Binding this site on the single-stranded DNA-binding protein of Actinomycetes means covering greasy side chains on a set of strands while also accommodating exposed backbone and the charged and aromatic groups of nearby loops. All structures here are computed, and every change in binding is a model's prediction rather than a measurement.

The target sequence: MIFNFTIEGNIAAEPRLGRTKNGHLVCAIRLLHNTRYRNAQGAWVEGRTVAVDVTCWRDLAERVAALHKGDTVIAELAEDLMIDTSGRYPTLTGTARTLALSMRWHGATSHRHAPAQADAHHHEIAVTGGYPTGQPTPDEIAEAQAAQMAPVA

The starting binder, a 94-residue minibinder: GDDEEDEVKKTAAFLMYVVVIAALARAAGKDVDFTADPNNFDFRDFLRFLDRNGLSRAFRDYLRNFRRLRRFRDVMRRFGDDDRDFRDYLRRNQ

Computed backbone of the complex, before any changes:
Amino acid sequence: MIFNFTIEGNIAAEPRLGRTKNGHLVCAIRLLHNTRYRNAQGAWVEGRTVAVDVTCWRDLAERVAALHKGDTVIAELAEDLMIDTSGRYPTLTGTARTLALSMRWHGATSHRHAPAQADAHHHEIAVTGGYPTGQPTPDEIAEAQAAQMAPVA
Amino acid sequence: GDDEEDEVKKTAAFLMYVVVIAALARAAGKDVDFTADPNNFDFRDFLRFLDRNGLSRAFRDYLRNFRRLRRFRDVMRRFGDDDRDFRDYLRRNQ
């Protein structure tokens, strides 16, 4: 494996699962990678959006088809990258070696080790007492978690 | 608008650099790690990256194919500053 390209993005539309003429499972995903940069005045402004059309094959296709529009994922693409400039917006196209849920904004559940979802009537509440030097306090953790609940497009 | 259209052109140039780097790494049999800010990666940055990774000759060879040269030039013309630098590159490497 000579070249890897990795990109985080939001799924732009519901994944499209299908089969090729030879019966192989394929799933198409469009990812949008939004950027920001600091302008000359020191303000954060929106930068370029990179669109990526990801093709997933076989077992990966079936698993990825369970994802939804708005999910944040990290895709590792193979070296068969191409640019499509035929439309209004240039798009990178490639084949996924793998795809992972990004927990930057929302949690995820492991199917191998996650129990059947049961309603928990108690929270994982902040630990009381002292933390070692240099560790965040329970209040800081709760505040950081609340800040990360910002809406995802 | 003109700002949105300009950002589309800059994005096209960046994606062309990514696609070409992938092709050059494959052709040269080199392991290449590429990380770049899409908002701050121009043709001069692309050439510096190629030099640091020993891909400069591979890029010259890549452009000897007429279809590849034409495609690369067509994308660069959509991004004015990069087009000028690319034309300068071609003159230096005739």
């Amino acid at each position: 494996m000579i070249f890897n390209f990795t990109i985080e993005g939001n799924i732009a539309a519901e994944p499209r699962l299908g089969r090729t003429k030879n019966g192989h499972l394929v799933c198409a995903i469009r990812l949008l990678h939004n950027t920001r940069y600091r302008n000359a005045q020191g303000a954060w402004v929106e930068g370029r959006t990179v669109a990526v059309d990801v093709t997933c094959w076989r077992d990966l296709a079936e698993r990825v088809a369970a994802l939804h529009k708005g999910d944040t994922v990290i895709a590792e693409l193979a070296e068969d990258l191409m640019i499509d400039t035929s439309g209004r917006y240039p798009t990178l196209t490639g084949t996924a070696r793998t795809l992972a849920l990004s927990m930057r904004w929302h949690g995820a559940t492991s199917h191998r080790h996650a129990p059947a979802q049961a309603d928990a009537h108690h929270h994982e509440i902040a630990v009381t007492g002292g933390y070692p030097t240099g560790q965040p306090t329970p209040d800081e953790i709760a505040e950081a978690q609340a800040a990360q609940m910002a809406p995802v497009a | 608008g003109d700002d949105e259209e300009d950002e589309v052109k800059k994005t096209a140039a960046f994606l062309m650099y990514v696609v070409v780097i992938a092709a050059l790494a494959r052709a040269a049999g080199k392991d290449v790690d590429f990380t770049a800010d899409p908002n701050n990666f121009d043709f001069r940055d692309f050439l510096r990256f190629l030099d640091r990774n020993g891909l400069s000759r591979a890029f010259r060879d890549y452009l000897r194919n007429f279809r590849r040269l034409r495609r690369f030039r067509d994308v660069m013309r959509r991004f004015g500053d990069d087009d000028r630098d690319f034309r300068d590159y071609l003159r230096r490497n005739q």

The binder lays its first helix across the target's Phe3, Phe5, Leu81, Ile83 and Pro90, and pairs a short strand with the target backbone at Ile2. Each variant makes two swaps in the template, the best design so far, and is compared with it. Swapped residues are always the binder's, and the partners they touch are the target's.

The first variant changes alanine 22 to glutamine and asparagine 39 to aspartate. Ala22, in the first helix, rests on Phe3, while loop residue Asn39 hydrogen-bonds to Thr35 and the Arg48 backbone. What follows for binding is a predicted impairment. No reliable pose emerges; glutamine may crowd Phe3, or aspartate may lack a needed hydrogen-bond donor.

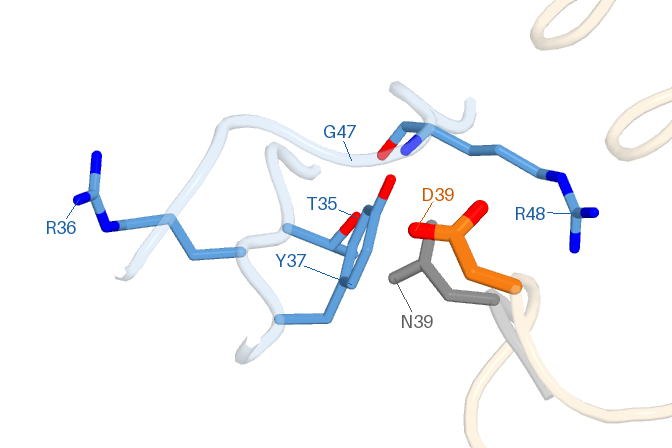
Asparagine 39 to aspartate, laid onto the earlier pose near target Thr35, Tyr37 and Arg48, with the old side chain gray, the new one orange and target residues blue. In every panel, a dashed line is a polar contact in that particular model; the text counts only contacts that most of the models share.

Next come lysine and arginine swaps: arginine 26 to lysine, in the first helix against Glu79, and threonine 35 to arginine, at a strand position without a steady partner. In short, the prediction is better binding, and this becomes the template. Lys26 keeps Glu79, and Arg35 finds no steady contact. Elsewhere, binder Val32 pairs with the Asn4 backbone, Phe34 reaches Phe5 and Ala22 reaches Leu81, suggesting a better-seated strand and helix.

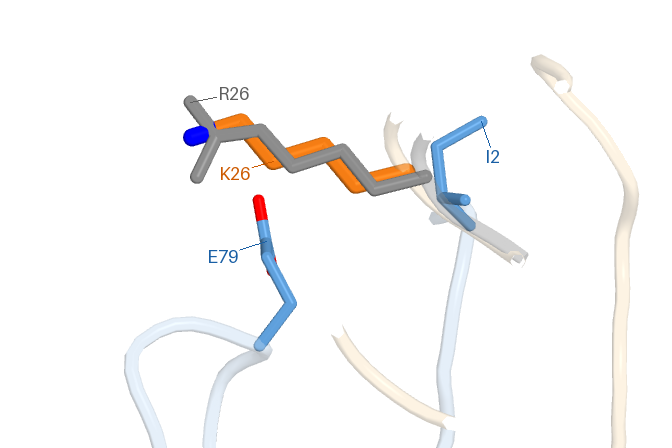
Arginine 26 to lysine, with target Ile2 and Glu79.

Lysine 10 to aspartate replaces a positive charge beside Arg48, and alanine 22 to leucine enlarges the residue on Phe3 and Leu81. The predicted effect on binding is strongly unfavorable. The model cannot place this binder with confidence. Aspartate should suit a neighboring arginine, so suspicion falls on leucine's bulk.

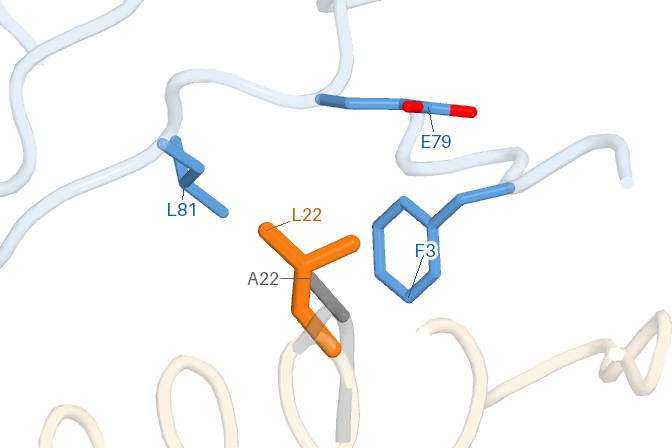
Alanine 22 to leucine, with target Phe3, Glu79 and Leu81.

Methionine 16 to arginine alters a residue grazing Ile83, and arginine 71 to alanine alters a fourth-helix residue hydrogen-bonded to the Ile83 backbone. Under these swaps, the interface is expected to become weaker. Ala71 loses contact, and Arg16 still only grazes Ile83. The lost bond or the charge beside a greasy side chain could be responsible.

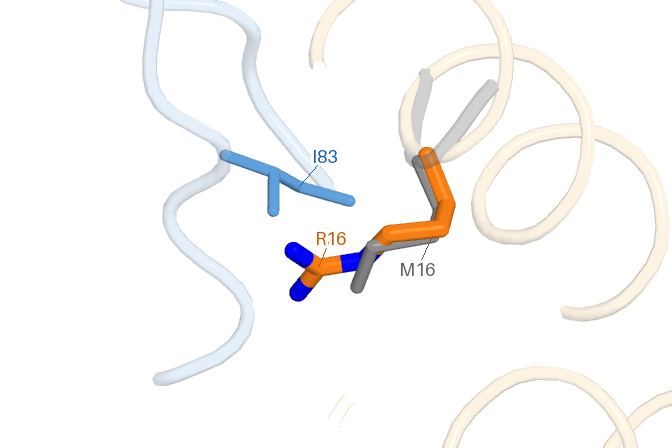
Methionine 16 to arginine, with target Ile83.

Alanine 22 to isoleucine, over Phe3 and Leu81, comes with lysine 26 to glutamine, beside Glu79. In this variant, the modelled interaction is greatly weakened. Again there is no dependable pose. Limited room at position 22 is a plausible cause, though the charge near Glu79 is also gone.

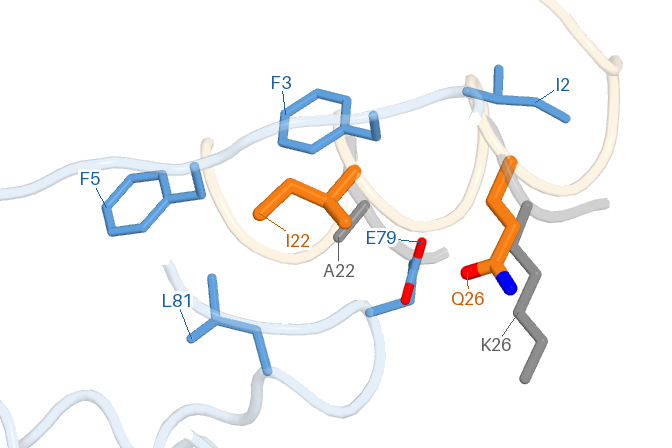
Alanine 22 to isoleucine and lysine 26 to glutamine, with target Phe3, Glu79 and Leu81.

The template is then changed by valine 19 to isoleucine, on Leu81, Met82 and Ile83, and lysine 30 to isoleucine, in a loop brushing Ile2. The result is a predicted loss of binding strength. Both keep their partners, but binder Ala22 loses Leu81, as though the extra carbon at position 19 props the helix away.

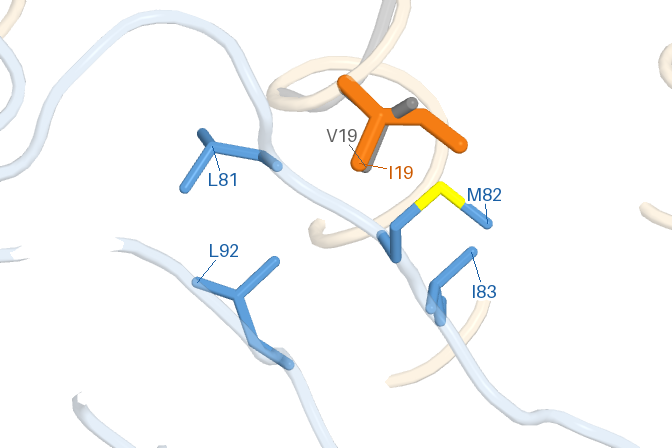
Valine 19 to isoleucine, with target Leu81, Met82 and Ile83.

Asparagine 40 to glycine affects a loop residue barely reaching Arg48, and valine 75 to phenylalanine a fourth-helix residue with no steady partner. The forecast is much better binding, and both swaps enter the template. Phe75 packs on Ile83, while binder Thr11, Phe14 and Lys26 gain Val50, Phe5 and Met1. The ring probably covers exposed hydrophobic surface, although glycine may help by relaxing the loop.

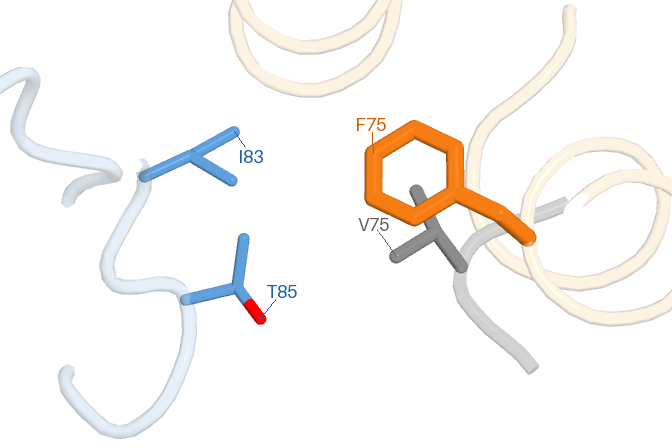
Valine 75 to phenylalanine, with target Ile83 and Thr85.

Glutamate 7 to glutamine neutralizes a first-helix residue salt-bridged to Arg48, and alanine 22 to leucine acts against Phe3, Glu79 and Leu81. The computed effect on binding is highly unfavorable. Gln7 trades the salt bridge for a bond to the Arg48 backbone. Leu22 keeps alanine's partners, but binder Val19 loses Leu81, consistent with leucine acting as a wedge.

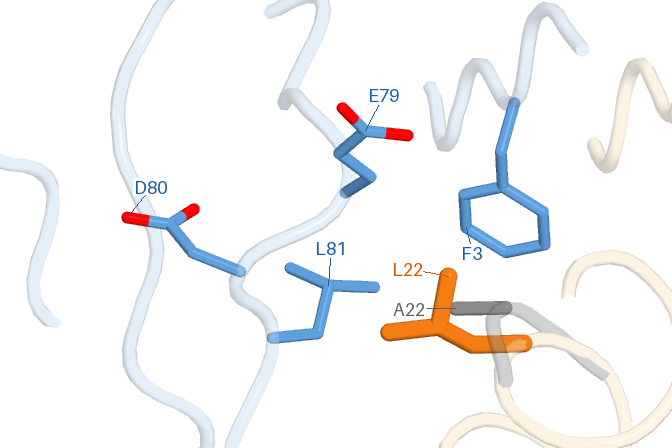
Alanine 22 to leucine, with target Phe3, Glu79 and Leu81.

Aspartate 33 to serine changes a strand residue hydrogen-bonded to Asn4, and phenylalanine 41 to tryptophan a loop residue skimming Arg48. With these swaps, the interface is predicted to become stronger, and the variant is the new template. Ser33 hardly touches Asn4, and Trp41 has no steady partner, so neither explains the gain directly. The first helix appears to resettle, bringing binder Glu4 and Glu7 onto Tyr37.

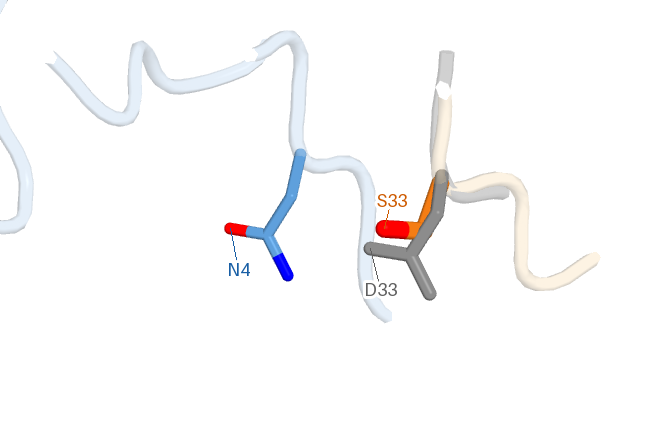
Aspartate 33 to serine, with target Asn4.

Glutamate 4 to aspartate shortens a residue on Tyr37. Phenylalanine 34 to leucine changes a strand residue that packs on Phe3 and Phe5 and pairs with the Asn4 and Thr6 backbone. The modelled interaction is preserved, and the template stays. Asp4 hydrogen-bonds to Tyr37, and Leu34 keeps all these contacts, suggesting that aromaticity is dispensable there.

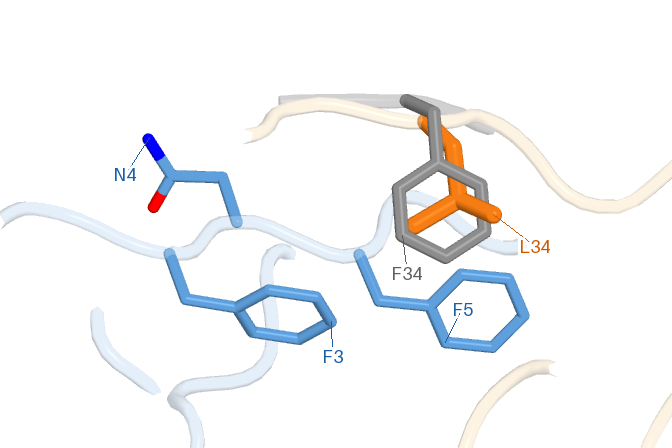
Phenylalanine 34 to leucine, with target Phe3, Asn4 and Phe5.

Valine 18 to leucine, on Phe5, accompanies arginine 78 to leucine, in the fourth helix where arginine bonds to the Thr85 and Gly87 backbone. What follows is a large predicted impairment. Leu18 additionally reaches Leu81 and Leu92, but Leu78 loses contact. The extra packing may be crowding, or may simply fail to repay the lost hydrogen bonds.

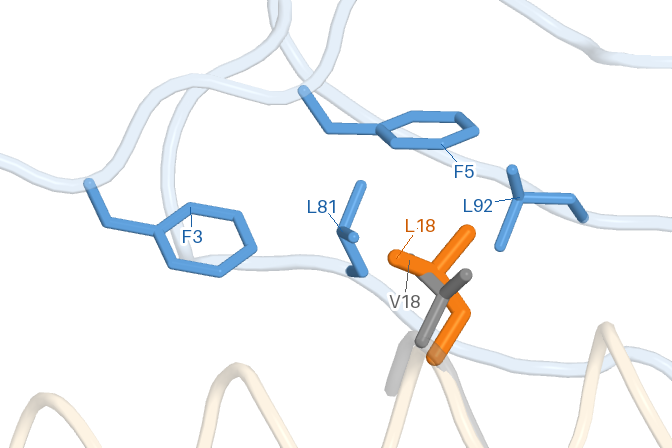
Valine 18 to leucine, with target Phe5, Leu81 and Leu92.

Threonine 11 to aspartate, on Thr35, is paired with phenylalanine 34 to tryptophan, on Phe3 and Phe5. In brief, worse binding is expected. Asp11 forms a salt bridge with Arg48, but Trp34 loses Phe3 and the pose shifts. Either the larger ring or the new charge could be displacing the binder.

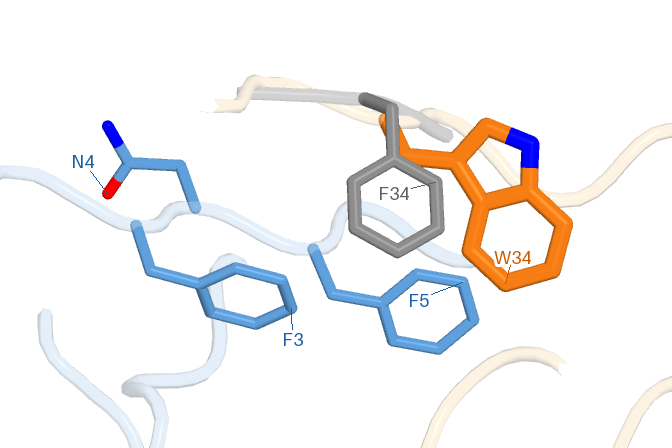
Phenylalanine 34 to tryptophan, with target Phe3, Asn4 and Phe5.

Valine 18 to phenylalanine, against Phe5, comes with arginine 78 to glutamate, at the Thr85 and Gly87 backbone. The predicted effect is sharply unfavorable. Phe18 keeps Phe5 while binder Phe14 loses it, suggesting competition for space. Glu78 makes no steady contact and, like leucine, cannot donate arginine's hydrogen bonds.

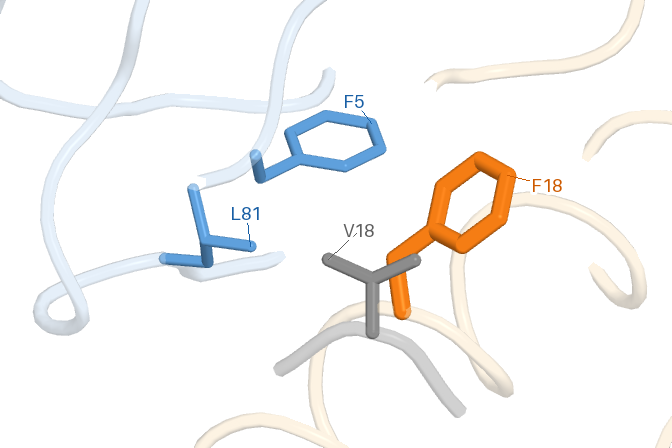
Valine 18 to phenylalanine, with target Phe5 and Leu81.

Glutamate 7 to glutamine, now on Tyr37, is combined with lysine 30 to isoleucine, at the fringe of Met1 and Ile2. The interface is expected to become neither stronger nor weaker, and the template stands. Gln7 packs on Arg36 and Tyr37, with no salt bridge to lose in this template, and Ile30 stays peripheral. This tolerance hints that positions 22 and 19 caused the earlier setbacks involving these swaps.

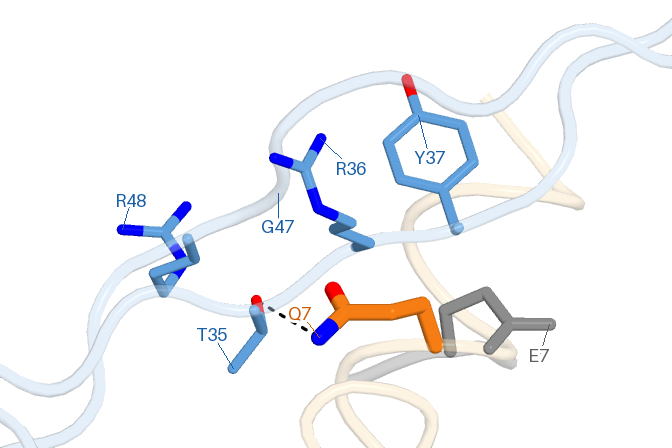
Glutamate 7 to glutamine, with target Arg36, Tyr37 and Arg48.

Glutamate 7 to alanine, on Tyr37, joins alanine 25 to proline, at a first-helix position just reaching Met1 and Phe3. The computed interaction is weakened. Ala7 retains Tyr37, while Pro25 has no steady partner. Proline lacks a backbone amide hydrogen and may distort the helix.

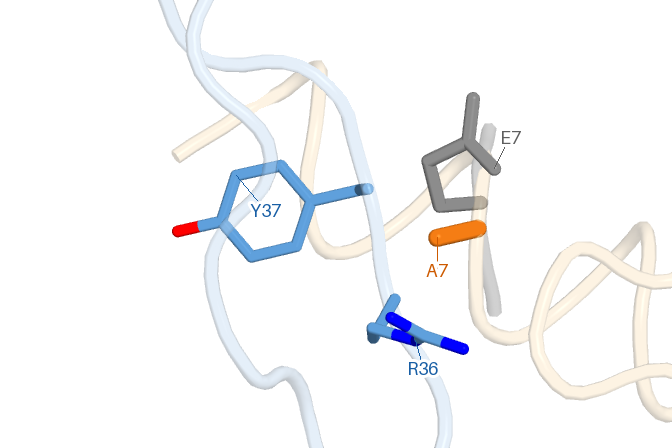
Glutamate 7 to alanine, with target Arg36 and Tyr37.

The template is changed by leucine 15 to isoleucine, on Val50, Pro90 and Leu92, and phenylalanine 34 to proline, in the paired strand. The consequence is a severe predicted impairment. Ile15 adds Ile83, but Pro34 loses the backbone bond to Asn4, which proline cannot donate. Broken strand pairing probably contributes.

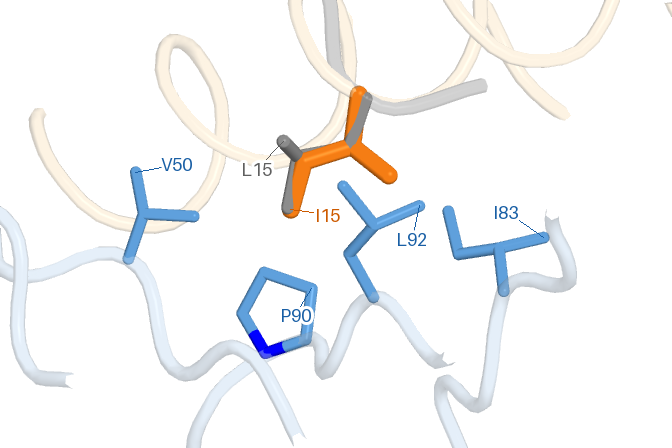
Leucine 15 to isoleucine, with target Val50, Ile83, Pro90 and Leu92.

Aspartate 31 to asparagine changes a loop residue bonded to the Ile2 backbone, and serine 33 to aspartate restores the original residue beside Asn4. The short version is no predicted change, so the template remains. Asn31 keeps the bond, and Asp33 regains its bond to Asn4. This hints that Trp41 mattered more than Ser33 earlier, although neither is tested alone.

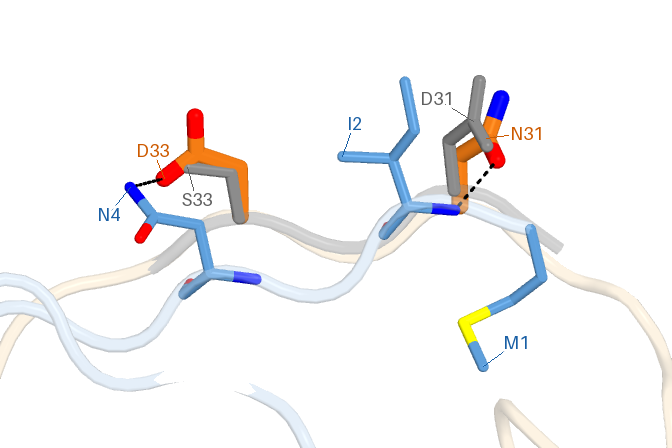
Aspartate 31 to asparagine and serine 33 to aspartate, with target Met1, Ile2 and Asn4.

Leucine 15 to isoleucine, on Val50, Pro90 and Leu92, is combined with lysine 26 to leucine, on Met1. The modelled effect on binding is unfavorable. Ile15 adds Ile83 and Thr91, and Leu26 keeps Met1, but binder Glu4, Thr11 and Asp31 lose packing. Isoleucine's branching near the backbone may reseat the helix, or the lysine may be missed.

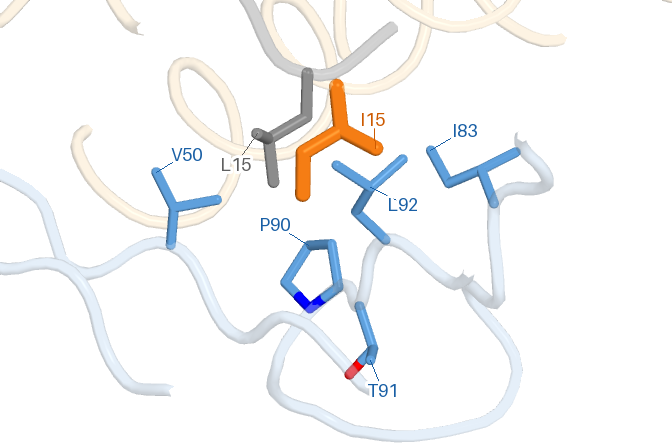
Leucine 15 to isoleucine, with target Val50, Ile83, Pro90 and Leu92.

The best design overall carries Lys26, Ser33, Arg35, Gly40, Trp41 and Phe75. It has a confidently modelled interface and is predicted to bind far better than the start.

Its sequence: GDDEEDEVKKTAAFLMYVVVIAALAKAAGKDVSFRADPNGWDFRDFLRFLDRNGLSRAFRDYLRNFRRLRRFRDFMRRFGDDDRDFRDYLRRNQ

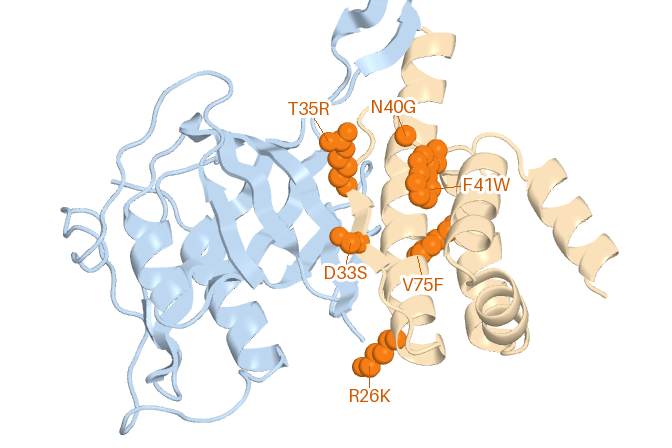
The whole final complex, with the target pale blue, the binder pale orange and side chains differing from the start as orange spheres.

The predictions favor a closely fitted hydrophobic helix face: binder Leu15 on target Val50, Pro90 and Leu92, Val18 on Phe5, Val19 on Leu81 to Ile83, and a small Ala22 against Phe3. They favor a strand whose residues 32 to 36 pair with the target backbone from Ile2 to Thr6, with phenylalanine or leucine at 34. From the fourth helix, they favor an aromatic residue at 75 over target Ile83 and a hydrogen-bond donor such as Arg78 at the Thr85 and Gly87 backbone. Binder positions 4, 7, 30, 31 and 33 tolerate some variation. Because swaps come in pairs, individual blame is inferred, but the predictions argue against extra bulk at 18, 19 and 22, isoleucine at 15, tryptophan at 34, replacing Arg78, and proline in the contacting helix or strand.